# Fitting a nanobody to a mixed hydrophobic and charged surface

How do you cover exposed hydrophobic side chains when acidic and basic groups lie right beside them? A binder must bury the nonpolar surface while leaving each nearby charge either a partner or access to water. That is the problem at this largely β-strand site on the Activator of Hsp90 ATPase homologue 1/2-like C-terminal domain-containing protein from Litoribrevibacter. All structures and outcomes here are computational predictions assessed at the interface, not measurements.

Target sequence: MFSLNLERKLATNPALAFDAFTEPDLVIHWFAPGDMMVSDAILDFRRDGRFCVVRQEPTGDLCIVRGQYLEIVENEALRFSWQLGQGDRTSEVAISFSQVEQDKTLISLAHQGFVEQEHKDIHLQGWTGCLDKLQGLFEMKGRC

Starting nanobody: EVQLVESGGGLVQAGGSLRLSCVASGITIEDDALAWYRQPPGNERDWVATILDEKTNYADSVKGRFTVSRDNAKNTLYLQMNSLEPEDTATYYCWDLDDEIWGQGTLVTVSS

Residues are numbered sequentially along each chain, not by an antibody scheme. At the start, the nanobody's CDR2 loop lies along target Asp40, Ile42 and Asp44. CDR3 covers target Cys52, Val54, Leu62 and Ile64 and pairs with target Arg50 and Arg66. Each step makes substitutions in the reference, the best nanobody so far, and is judged against it.

## The loops around target Arg50

Is Asp32→Glu predicted to weaken or strengthen binding? Strengthen it, and this variant becomes the reference. The CDR1 side chain keeps its negative charge and gains a methylene group. It only grazes target Arg50 before and after, so the contacts do not explain the gain.

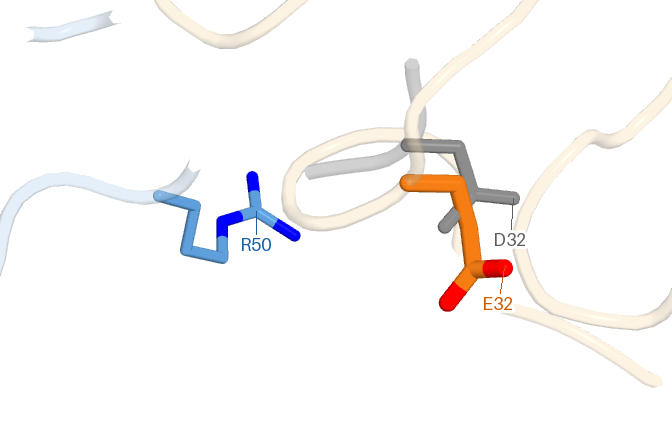
Asp32→Glu beside target Arg50, with the old side chain in gray, the new one in orange and the target in blue. Throughout, dashed lines are the polar contacts of just the one model drawn; the discussion ignores those that don't recur across predictions.

Is the variant with Leu52→Val and Asp53→Glu a stronger or weaker predicted binder than the reference? Much weaker, so the reference stays. In CDR2, Leu52 rests against target Ile42, Arg50 and Phe51, while Asp53 sits near another negative charge, target Asp44. The variant cannot be placed reliably on the target. Valine shortens the hydrophobic side chain and glutamate retains the like charge, but their effects cannot be separated.

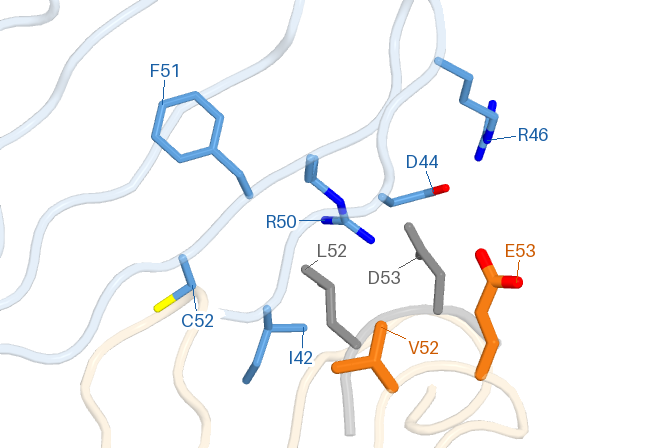
Leu52→Val and Asp53→Glu among target Ile42, Asp44, Arg46, Arg50, Phe51 and Cys52.

What is your best estimate: do Asn57→Tyr and Asp98→His strengthen, weaken or preserve binding? They weaken it greatly, by this prediction, and are dropped. Asn57 in CDR2 hydrogen-bonds to target Asp40, and Asp98 in CDR3 forms salt bridges with target Arg50 and Arg66. No dependable bound arrangement emerges for the variant. The bulky tyrosine, the lost negative charge or both could be responsible.

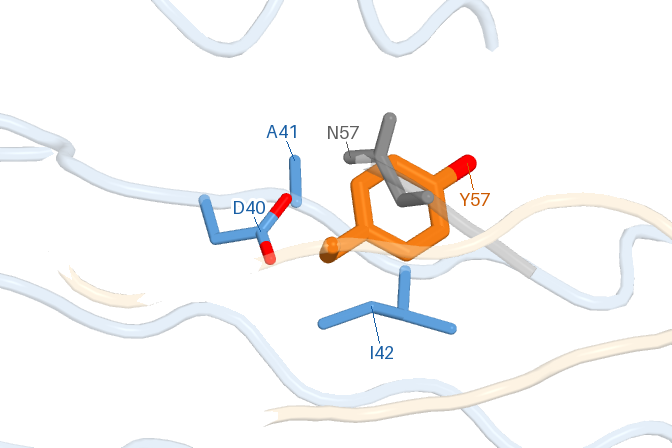
Asn57→Tyr beside target Asp40, Ala41 and Ile42.

Is predicted binding better after Leu52→Ile and Asp53→Gly, or not? It is worse, and the reference is unchanged. Ile52 keeps leucine's contacts with target Ile42, Arg50 and Phe51. Gly53 removes the charge near target Asp44 but makes no lasting contact. The contacts alone do not explain the loss, though isoleucine's branching or glycine's flexibility may unsettle CDR2.

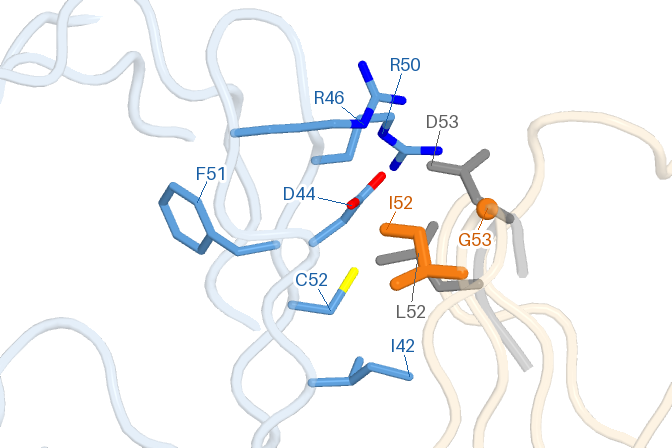
Leu52→Ile and Asp53→Gly among target Ile42, Asp44, Arg46, Arg50, Phe51 and Cys52.

Is modelled binding impaired by Leu52→Glu and Leu97→Ile? Yes, severely, and neither is kept. In the reference, CDR3's Leu97 touches target Cys52 and makes a backbone hydrogen bond to target Arg66. The variant has no trustworthy placement. Putting a carboxylate where Leu52 meets target Ile42 and Phe51 is plausibly costly, even with target Arg50 nearby, although the reshaped side chain at 97 may contribute.

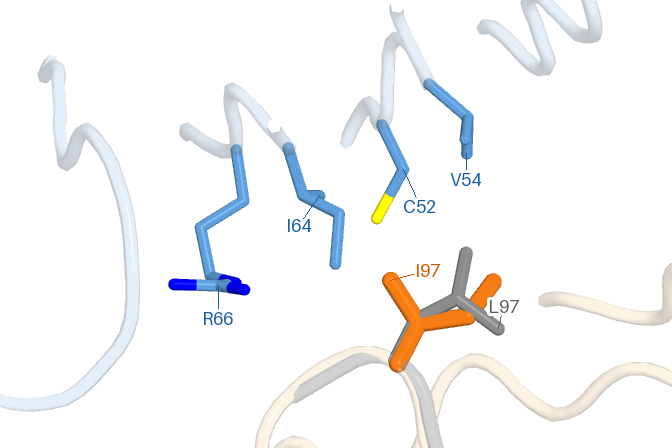
Leu97→Ile, with the variant laid onto the earlier design's pose, near target Cys52, Val54, Ile64 and Arg66.

Are Ala33→Asp and Asp98→Gly predicted to weaken or strengthen binding? Weaken it sharply, so both are discarded. Ala33 in CDR1 only brushes target Arg50 and Cys52, whereas Asp98 pairs with target Arg50 and Arg66. No convincing complex is predicted for the variant. An acid added on one loop apparently does not replace one removed from another, and it may bring its own crowding.

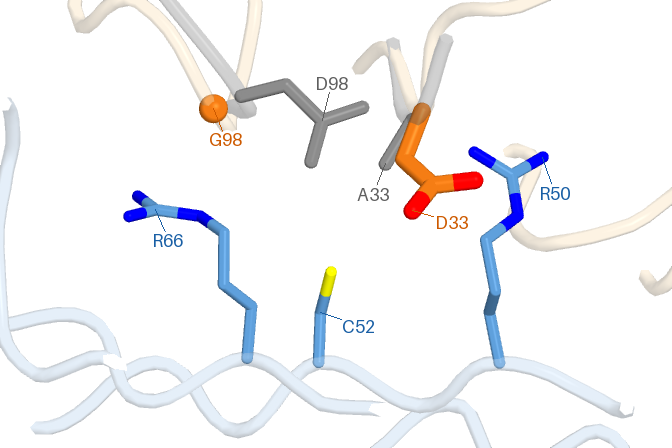
Ala33→Asp and Asp98→Gly, laid onto the earlier design's pose, near target Arg50, Cys52 and Arg66.

## CDR2 at target Ile42, CDR3 at target Gln86

Is the Thr56→Lys variant a stronger or weaker predicted binder than the reference? Neither; it is about on par and is not carried forward. Both side chains at this CDR2 position merely skim target Ile42, and the lysine finds no charged partner. Neighboring binder Asn57 gains a contact with that isoleucine, without evident benefit.

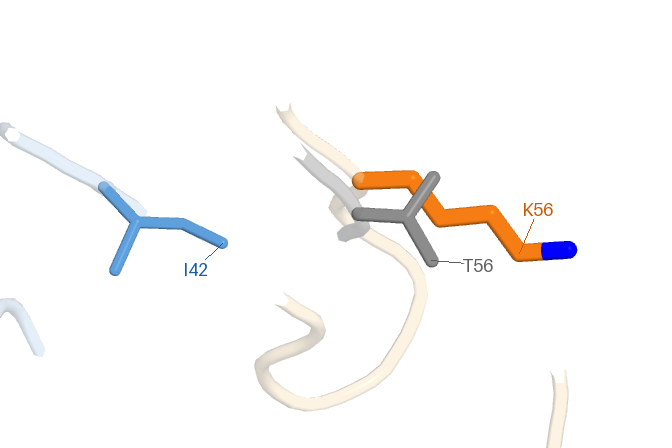
Thr56→Lys beside target Ile42.

Would you estimate that Leu52→Ile alone strengthens, weakens or preserves binding? It weakens it greatly, by this prediction, and leucine stays. Where Leu52 fits against target Ile42, Arg50 and Phe51, its isomer yields no reliable complex. This suggests that shape matters as well as hydrophobicity, since isoleucine branches closer to the backbone. The milder loss alongside Gly53 may mean that a more flexible loop partly accommodates that branch.

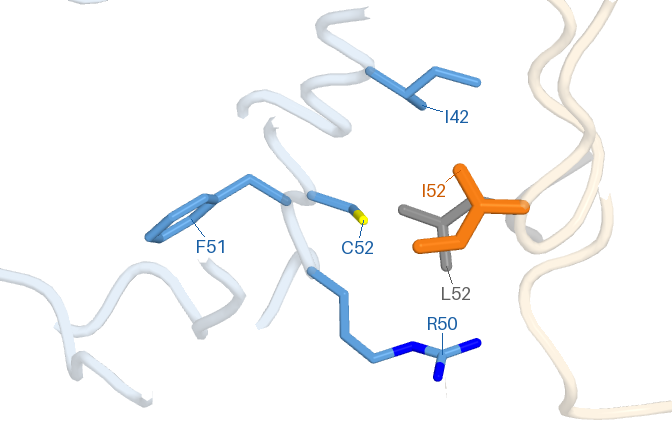
Leu52→Ile among target Ile42, Arg50, Phe51 and Cys52.

Is computed binding better after Asn57→Met and Glu100→Tyr? No, it is far worse, and the reference holds. Glu100 in CDR3 lies against target Ile64 and Gln86, forms a salt bridge with target Arg66 and hydrogen-bonds to the target's Gln86 backbone. The variant's position on the target is uncertain. Tyrosine cannot supply that salt bridge, and methionine cannot reproduce Asn57's side-chain hydrogen bonding near target Asp40, so either could matter.

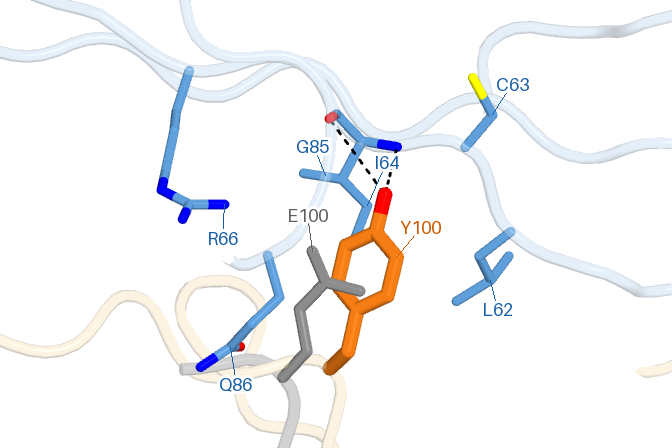
Glu100→Tyr near target Leu62, Ile64, Arg66 and Gln86.

Is predicted binding impaired by Lys55→Arg and Asp99→Asn? Yes, and the pair is set aside. Arg55 in CDR2 keeps lysine's contacts with target Ile42 and Asp44 and adds a salt bridge to the latter. It also touches target Leu43 and hydrogen-bonds to its backbone. Position 99 in CDR3 retains its backbone hydrogen bond to target Gln86, while binder Leu52 loses contact with target Phe51. The cause of the decline is unclear, but added contacts evidently do not guarantee a better design.

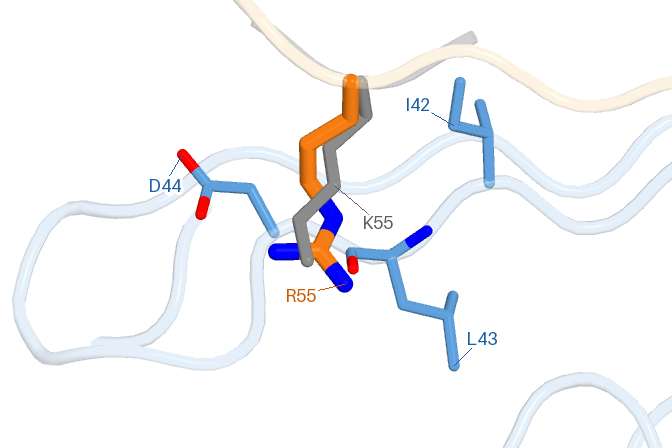
Lys55→Arg beside target Ile42, Leu43 and Asp44.

Does Leu52→Phe weaken or strengthen modelled binding? It weakens it drastically and is not kept. Leucine's fit against target Ile42, Arg50 and Phe51 gives way to a complex too uncertain to interpret. The rigid ring may be too large for a space that, judging from isoleucine, is sensitive to shape.

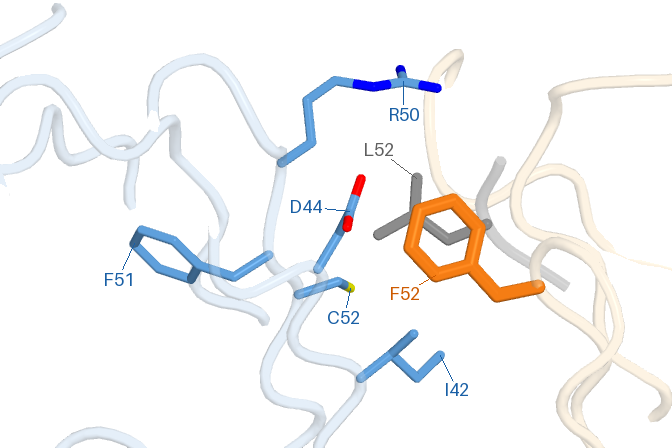
Leu52→Phe among target Ile42, Asp44, Arg50, Phe51 and Cys52.

## The site's aspartates and arginines

Is the variant with Asn57→Arg and Asp99→Asn a stronger or weaker predicted binder? Stronger, and it becomes the reference. Where Asn57 hydrogen-bonds to target Asp40, Arg57 forms salt bridges with target Asp25 and Asp40, touches target Pro24 and hydrogen-bonds to the backbone of target Ala41. Asn99 keeps the backbone bond to target Gln86, and binder Leu52 again loses target Phe51. A long cation reaching an acidic patch is a plausible explanation, although neither substitution is tested alone.

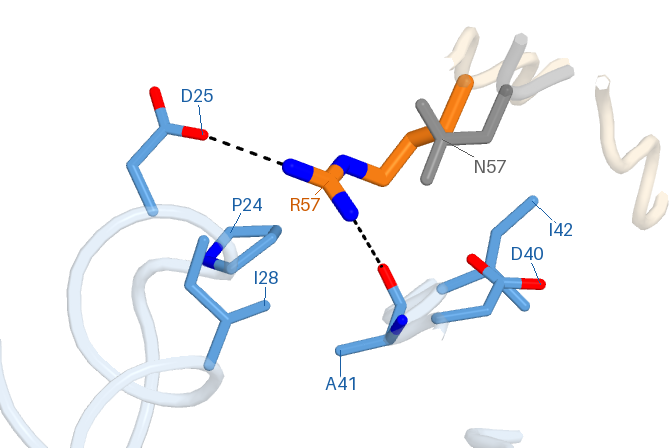
Asn57→Arg near target Pro24, Asp25, Ile28, Asp40, Ala41 and Ile42.

By your estimate, do Asp53→Lys and Leu97→Asn strengthen, weaken or preserve binding? They are predicted to weaken it, so both are dropped. Reversing the charge at 53 trades one like-charged neighbor, target Asp44, for another, target Arg46. Asn97 keeps the backbone bond to target Arg66 but loses leucine's contacts with target Cys52 and Ile64, and binder Trp95 loses target Val54. Repulsion and poorer hydrophobic coverage may both contribute.

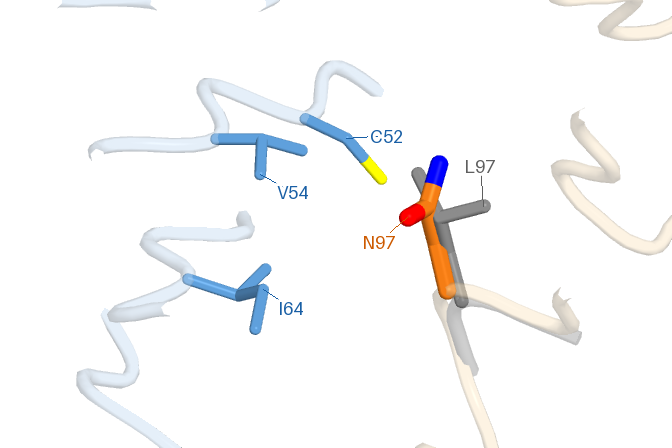
Leu97→Asn beside target Cys52, Val54 and Ile64.

Is predicted binding better after Ile29→Val and Asp53→Gln, or not? Better, yes, and both enter the reference. Position 29 in CDR1 makes no persistent target contact in either form. Neutral Gln53 rests against target Asp44, which binder Leu52 now also touches. Relief of charge repulsion is a reasonable inference, though an indirect effect of Val29 remains possible.

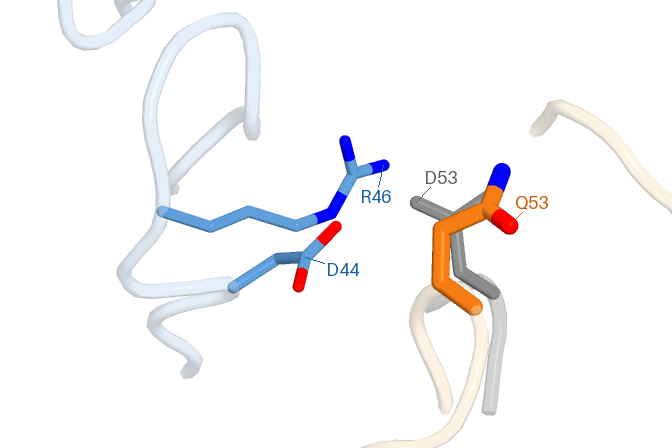
Asp53→Gln near target Asp44 and Arg46.

Is computed binding impaired by Asp98→Glu? Yes, so aspartate stays. Both acids form a salt bridge from CDR3 to target Arg50, leaving the loss unexplained by contacts. The longer side chain may make that bridge with less favorable geometry.

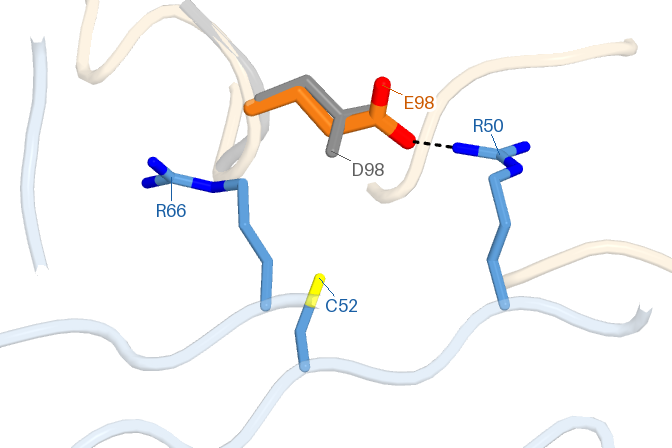
Asp98→Glu near target Arg50, Cys52 and Arg66.

## The whole interface

The best design carries Ile29→Val, Asp32→Glu, Asp53→Gln, Asn57→Arg and Asp99→Asn. It is predicted to bind far better than the start, and its interface is modelled with confidence.

Final nanobody: EVQLVESGGGLVQAGGSLRLSCVASGITVEDEALAWYRQPPGNERDWVATILQEKTRYADSVKGRFTVSRDNAKNTLYLQMNSLEPEDTATYYCWDLDNEIWGQGTLVTVSS

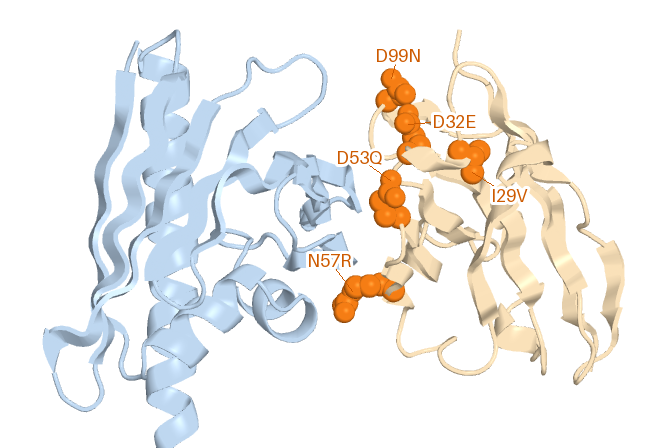
The final complex, with the target in pale blue, the nanobody in pale orange and side chains that differ from the start as orange spheres.

The predictions favor well-fitted hydrophobic side chains beside matched polar ones. Binder Leu52 meets target Ile42, Asp44 and Arg50, while binder Trp95 and Leu97 together cover target Cys52, Val54, Leu62 and Ile64. Binder Tyr37 and Trp102 also touch target Leu62, and binder Trp47 and Thr50 hydrogen-bond to target Asp40, though these four, like Trp95, are never varied.

Among polar positions, the favored design has arginine at 57 reaching target Asp25, aspartate at 98 for target Arg50 and glutamate at 100 for target Arg66. At 53, near target charges of both signs, it has neutral glutamine.

Single substitutions argue against isoleucine or phenylalanine at 52 and a longer acid at 98. Less directly, paired substitutions suggest avoiding a charge at 53, a small polar residue at 97, and loss of the acids at 98 and 100.